The site on this DUF1840 domain-containing protein from Burkholderiales poses a mixed chemical problem. Prolines and branched hydrophobic side chains lie among lysines, carboxylates and exposed backbone, so a binder has to cover the nonpolar surface without leaving the neighbouring polar groups short of partners. The binder here is a nanobody, numbered sequentially along its chain rather than by an antibody scheme.

Target: MLYKFKSQADSDLFMNQGPAERILAIIGKPAGPQGIIEPGDMAQAIAKLEAAVAAEGQADPSTATAAEPAATAPGGAQPITLHQRAWPFIQLLKRSLEADKPIVWGV

Starting nanobody: QLQLVESGGGLVQAGGSLRLSCTASGSDYNMGWFRQGPGKEREFVAYIRWINGKTYYADSVKGRFTISRDNAKNTLYLQMNSLKSEDTAVYYCAAIDRTTGIIYVWGKGTRVTVSS

The two are predicted to dock like this:
């Protein structure tokens, strides 16, 4: 399933189900076919995602994130990290917070 | 089971006003208005937080529309002023879980037509 996150502050953000649901879980939201992130919750969501990205960069085996060991893509491209997947969503959150606009999906 | 019933739609001239109502069979939800114009995707219009009454608006309606709520009647309102032809749409009420942000249920919608 493809998630489409919409905000009047930015372009639509398309994300495959696995990455999208992982990002929602990091910010404390259950997976679901439709929902909203109100601007009042966005600062905490940003903080949670930024903390998860920082934890991915640590070399501590006891706290390694699920996204840390990404497989190398065919053709020698860099592995896709949580930072790379989460960065567009963090930007969507930051722009939406600044504009005081909610993010919605499944509507 | 939660049910949402919208009313107040109709035909109105540009520059006119309408007030939409949405009566909920339950309470304690965040609530919002969405709309779907002809040939368009459903879009966010306005949102009100249950706990503190904080509101958010789409840019296209800000300053013209006012969302409010009467908790004693479990009724959500949308006051629509200075209506424009682009406001023509089916307007939907939505109930949103206060903690998770999951949209629980949509109303069936009420049609607003703004004529020039």
């Amino acid at each position: 399933m493809l998630y489409k996150f919409k905000s009047q502050a930015d372009s639509d953000l398309f994300m495959n189900q696995g990455p999208a649901e992982r990002i929602l879980a990091i910010i404390g939201k259950p997976a679901g076919p439709q929902g909203i992130i109100e601007p009042g919750d966005m600062a905490q969501a940003i903080a949670k995602l930024e903390a998860a990205v920082a934890a991915e960069g640590q070399a501590d085996p006891s706290t390694a994130t699920a996204a840390e060991p990404a497989a190398t893509a065919p053709g020698g491209a860099q592995p896709i990290t949580l930072h790379q997947r989460a960065w567009p969503f963090i930007q969507l959150l930051k722009r939406s917070l600044e504009a005081d606009k909610p993010i919605v999906w499944g509507v | 089971q939660l049910q949402l019933v919208e009313s107040g739609g109709g035909l109105v001239q540009a520059g006119g006003s309408l007030r939409l109502s949405c009566t909920a069979s339950g309470s304690d939800y965040n609530m919002g208005w969405f709309r779907q114009g002809p040939g368009k995707e459903r879009e966010f219009v306005a949102y009100i937080r249950w706990i503190n009454g904080k509101t958010y608006y789409a840019d296209s309606v800000k300053g013209r529309f006012t969302i409010s709520r009467d908790n004693a009647k479990n009724t959500l309102y949308l006051q629509m002023n200075s209506l424009k032809s682009e406001d023509t749409a089916v307007y939907y009420c939505a109930a949103i879980d206060r903690t998770t942000g999951i949209i629980y249920v949509w109303g069936k919608g009420t049609r607003v037509t703004v004529s020039s």

All structures are computed, and the effect of each edit is inferred from the predicted interface rather than measured.

In the starting model, binder G101 and I103 pair backbone to backbone with target I36 and Q34. Binder Y47, R49 and Y56 meet the target stretch from E38 to D41, while binder F34, F44 and W106 cover nonpolar surface around target P102, V104 and V107. Each variant is built on the baseline, the best design so far, and compared with it. Edited positions always belong to the binder.

The first variant has G to R at position 101, where glycine pairs with the backbone of target I36. The binder is now predicted to bind less readily. The arginine keeps that pairing and forms salt bridges with target E38 and D41, but it sits near target K29, which loses its hydrogen bond with binder T100. Crowding and charge repulsion may outweigh the gains.

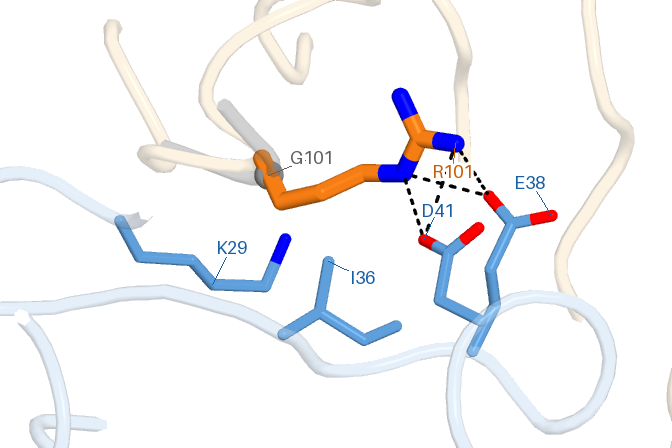
G to R at position 101 beside target K29, I36, E38 and D41, with the old side chain gray, the new one orange and target residues blue. These views use one predicted model apiece and draw its polar contacts as dashes; a bond that most other predictions lack is treated as absent in the text.

Introduce N to T at position 30, T to A at position 100 and G to D at position 101, replacing residues that respectively graze target E38, contact K29 and P30, and pair with I36. What you get is a steep decline in predicted binding, with no reliable placement of the binder. Aspartate near target E38 and D41 could be repelled, but the edits cannot be separated.

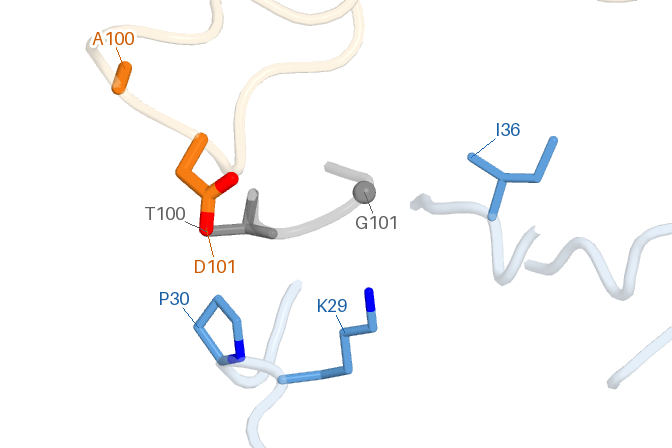
G to D at position 101 and T to A at position 100, laid onto the baseline pose near target K29, P30 and I36.

Y to R at position 56 removes a ring that rests on target P39 and D100 and hydrogen-bonds to the G40 backbone. This binder should bind far less avidly than the baseline. Its docking is uncertain, perhaps because a flexible cation substitutes poorly for an aromatic face against proline.

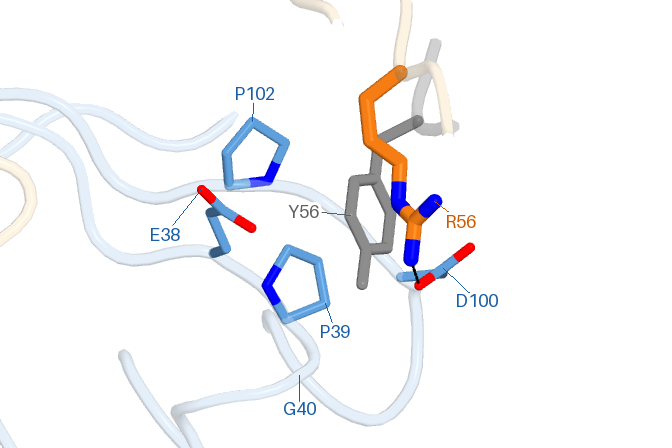
Y to R at position 56, with target E38, P39, G40, D100 and P102.

I to L at position 102 reshapes a side chain lying against target P30. The modelled complex holds together more tightly than the baseline, and the edit is carried forward. Leucine keeps P30 and also reaches target G32, so branching farther from the backbone probably suits this loop.

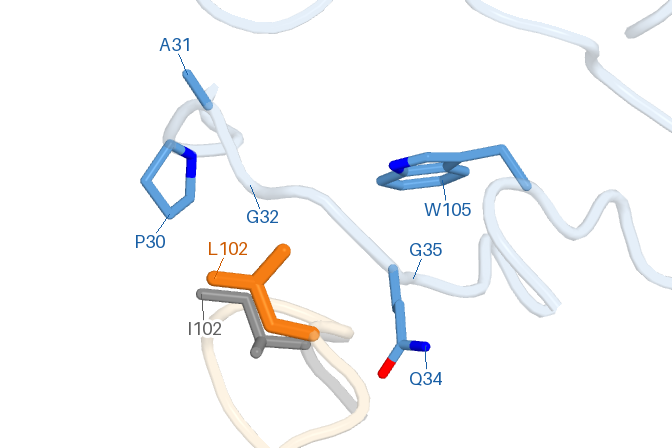
I to L at position 102, with target P30, A31, G32 and nearby residues.

T to R at position 99 replaces a residue that only brushes target K29. When it is modelled, the complex is essentially unaffected, and threonine stays. Arginine makes equally little contact, suggesting that this side chain lies mostly outside the interface.

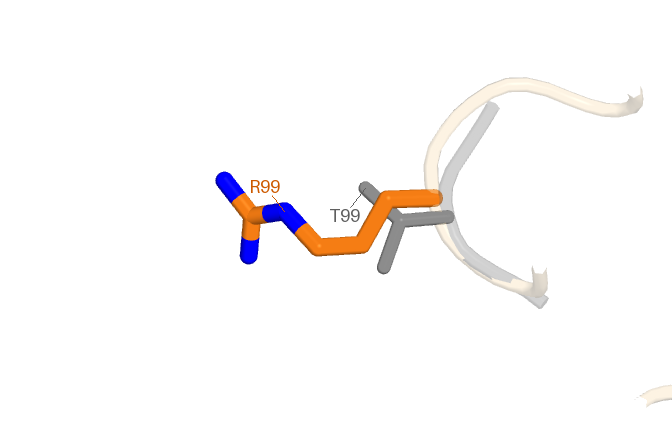
T to R at position 99, with no target residue close enough to draw.

I to L at position 103 alters a residue that pairs with the backbone of target Q34 and lies against Q34 and G35. This binder underperforms the baseline in the prediction. The backbone pairing survives but the G35 contact goes, so isoleucine's branch near the backbone appears to fit better here.

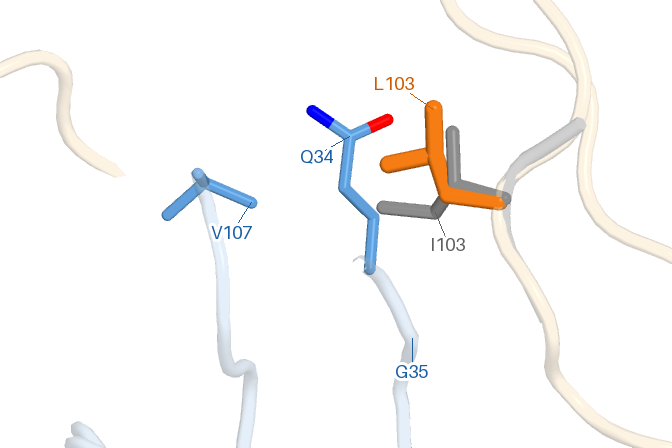
I to L at position 103, with target Q34, G35 and V107.

The next variant combines Y to F at position 47, I to W at position 96 and Y to S at position 104. Binder Y47 touches target I36 and hydrogen-bonds to E38, binder I96 touches target I36, and binder Y104 has no lasting contact. The binder is now predicted to bind more readily, and all three edits join the baseline. Its F47 lies against target E38, P39 and P102, while its W96 covers target I36 and hydrogen-bonds to E38. New hydrogen bonds also link binder N30, F44 and T99 to target E38, Q8 and K29, respectively. Tryptophan may take over the polar role of the lost hydroxyl at 47, though this variant isolates no single edit.

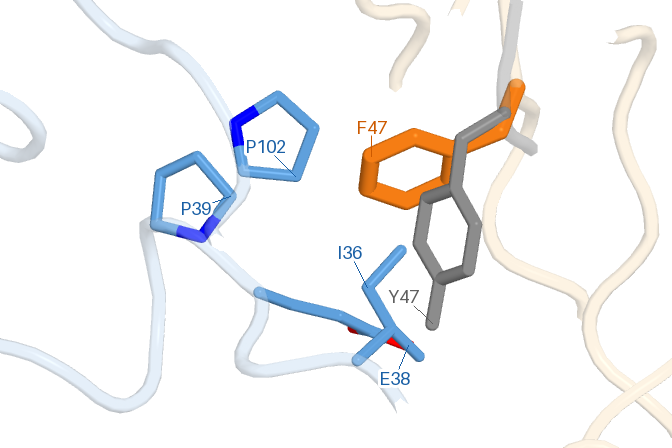
Y to F at position 47, with target I36, E38, P39 and P102.

Introduce T to R at position 99 again, now that the threonine has a backbone hydrogen bond with target K29, and you get no appreciable shift in predicted binding. The bond persists, consistent with a contact indifferent to the side chain. The baseline keeps threonine.

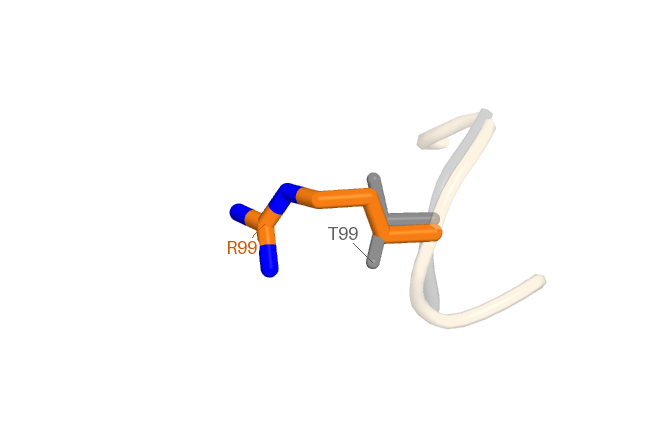
T to R at position 99, with no target residue within drawing range.

With Y to L at position 56, which removes the ring from target P39 and D100, the binder should bind less avidly than the baseline. Leucine touches both and adds target P102, so the flat aromatic shape probably matters more than how many neighbours are reached.

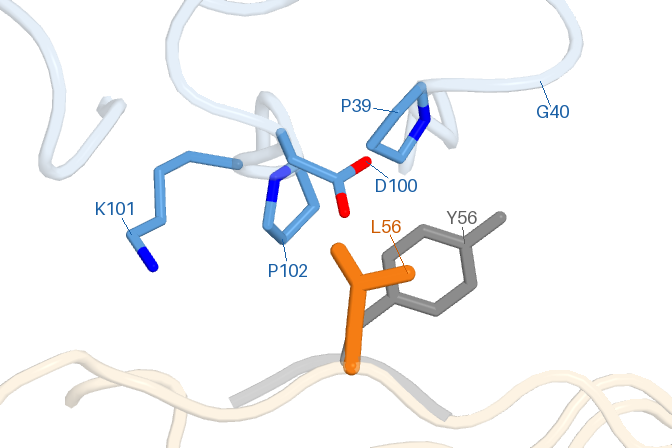
Y to L at position 56, with target P39, G40, D100, K101 and P102.

Y to L at position 29, F to Y at position 47 and W to L at position 96 come together. Binder Y29 has no regular partner, F47 lies on target E38, P39 and P102, and W96 engages target I36 and E38. The complex is predicted to be far looser than the baseline. Position 47 shifts from the prolines back to target I36, and leucine at 96 keeps I36 but cannot hydrogen-bond to E38. The hydrogen bonds gained earlier by binder N30, F44 and T99 also vanish. Disruption of the 47 and 96 pair is a likely cause, although the edit at 29 may contribute.

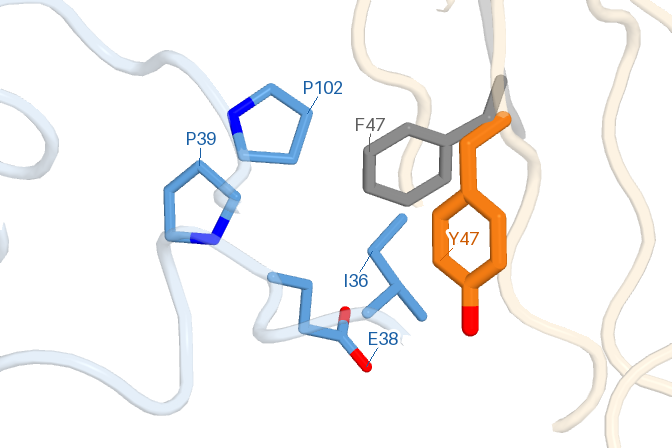
F to Y at position 47, with target I36, E38, P39 and P102.

G to H at position 101 adds a ring where glycine offers only backbone to target I36. When it is modelled, the complex is destabilized. Histidine keeps the pairing and hydrogen-bonds to target K29 and D41, but binder T99 loses its bond with K29. As with arginine, a side chain here seems to disturb the neighbouring loop.

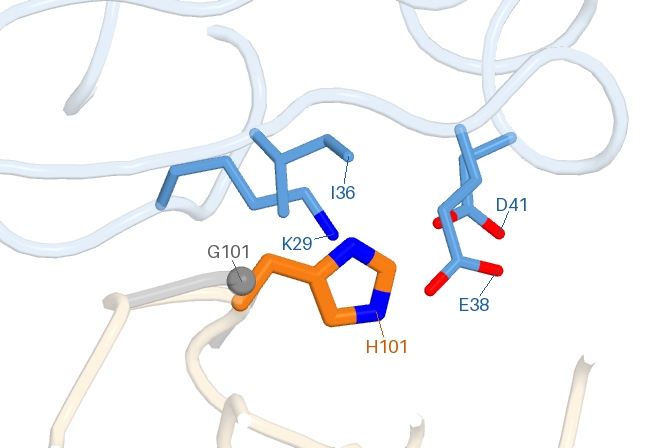
G to H at position 101, with target K29, I36, E38 and D41.

F to Y at position 47, W to L at position 96 and L to V at position 102 change the aromatic pair around target I36, E38 and P39, along with the contact to P30. The binder is predicted to underperform the baseline by a wide margin. No dependable pose emerges, so contacts cannot explain the loss, though the same edits at 47 and 96 also feature in an earlier large decline.

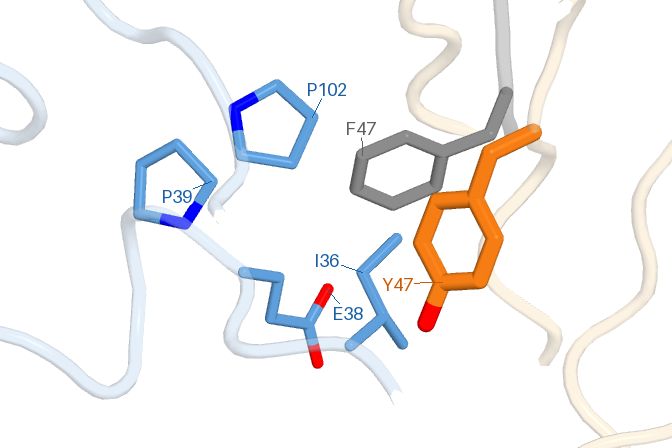
F to Y at position 47, shown with target I36, E38, P39 and P102.

W to Y at position 96 alone replaces the indole that covers target I36 and hydrogen-bonds to E38. The binder is now expected to bind far less readily. Tyrosine makes both contacts, yet binder F47 leaves target E38 and P39 for V104. Tryptophan's size and shape may therefore help to seat its aromatic neighbour.

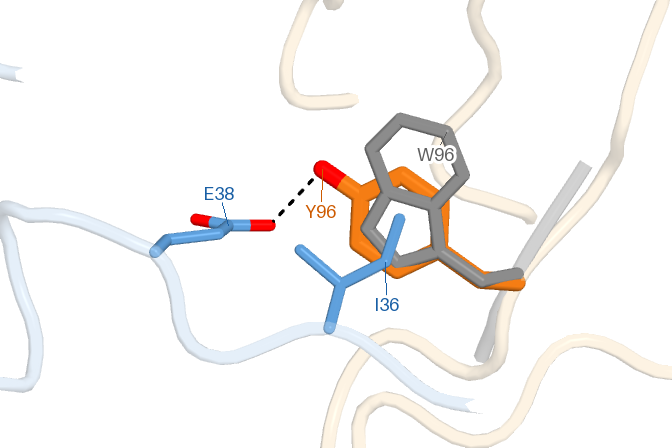
W to Y at position 96, with target I36 and E38.

Introduce R to H at position 49, Y to F at position 56 and W to L at position 96, where the old residues respectively form a salt bridge with target E38, cover P39 and D100, and engage I36 and E38. The result is a large decline in predicted binding and an unresolved placement. Stripping partners from target E38 is a plausible cause, but no edit can be singled out.

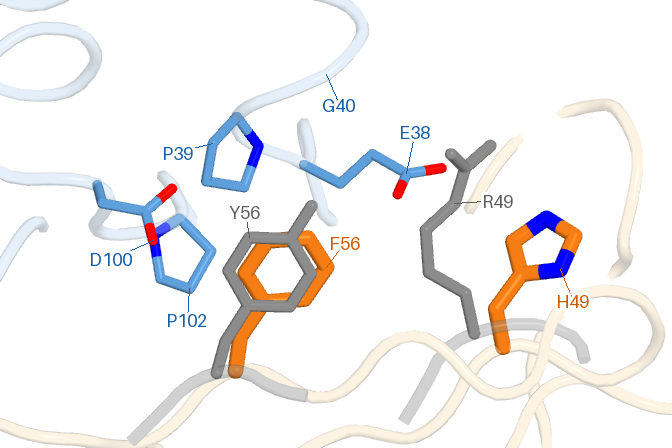
Y to F at position 56 and R to H at position 49, with target E38, P39, G40, D100 and P102.

T to I at position 99, T to Q at position 100 and L to A at position 102 rework the loop that meets target K29 and P30. This binder should bind far less avidly than the baseline. The K29 hydrogen bond passes from position 99 to 100 and alanine still touches P30, but binder I103 loses its backbone pairing with target Q34. Together the edits may pull the loop out of alignment.

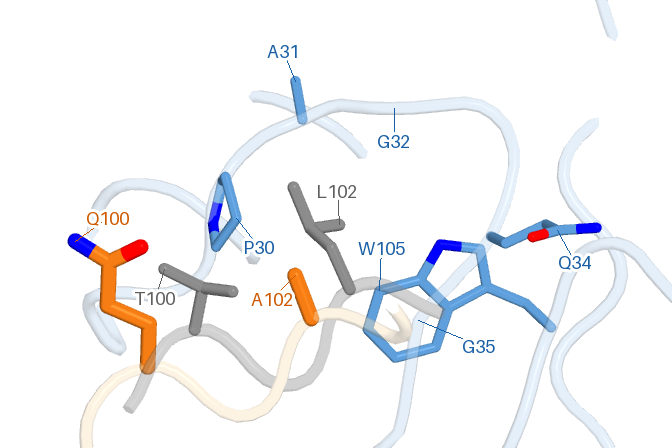
L to A at position 102 and T to Q at position 100, with target P30, G32, Q34 and nearby residues.

I to D at position 51 puts a charge on a residue with no sustained target contact. The complex is predicted to be tighter than the baseline, and the edit is carried forward. Aspartate has no sustained contact either, so the interface does not explain the gain.

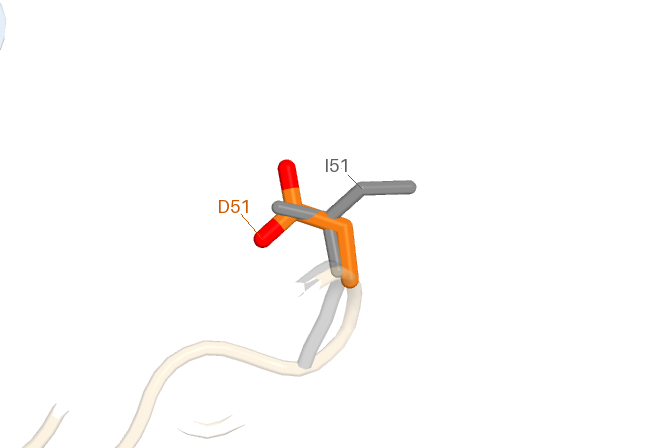
I to D at position 51, with no target residue near enough to show.

R to Y at position 49, Y to K at position 56 and L to E at position 102 replace the salt bridge to target E38, the ring on P39 and D100, and the nonpolar contact with P30. The binder falls far short of the baseline in the prediction and finds no clear pose. Charges beside prolines and the lost salt bridge could all contribute.

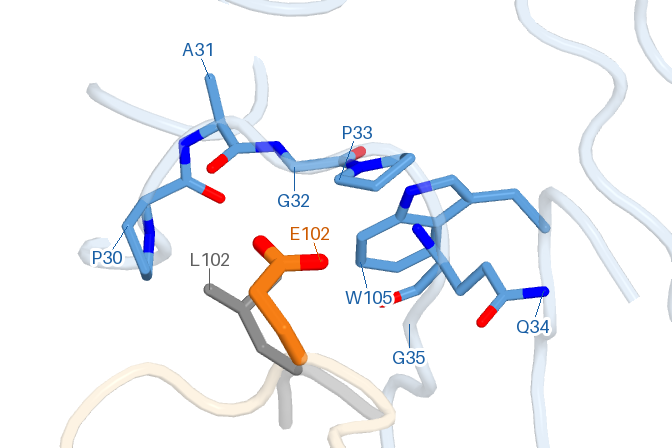
L to E at position 102, laid onto the baseline pose near target P30 through G35 and W105.

The best design overall carries Y to F at position 47, I to D at position 51, I to W at position 96, I to L at position 102 and Y to S at position 104. It is predicted to bind far better than the start, with a confidently modelled interface.

Final nanobody: QLQLVESGGGLVQAGGSLRLSCTASGSDYNMGWFRQGPGKEREFVAFIRWDNGKTYYADSVKGRFTISRDNAKNTLYLQMNSLKSEDTAVYYCAAWDRTTGLISVWGKGTRVTVSS

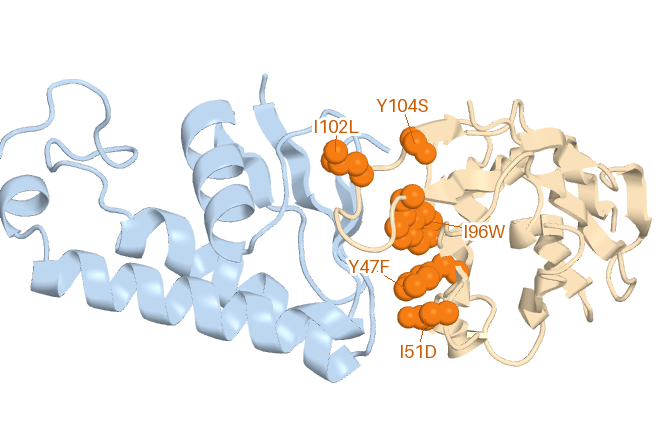
The whole final complex, with the target pale blue, the binder pale orange and side chains that differ from the start as orange spheres.

Against this target, the predictions favor a loop that pairs its backbone with target Q34 and I36, using glycine at 101, leucine at 102 against target P30, and isoleucine at 103 against target G35. They favor aromatic cover for target I36, P39 and P102, with tryptophan at 96 alongside phenylalanine at 47, and tyrosine at 56. In the best model, target E38 has polar partners in binder N30, R49 and W96. Aspartate at 51 helps for reasons the contacts do not show, and position 99 tolerates arginine without benefit. The predictions argue against bulk at 101, leucine at 103, a non-aromatic residue at 56 and a smaller side chain at 96, even where the replacement adds contacts.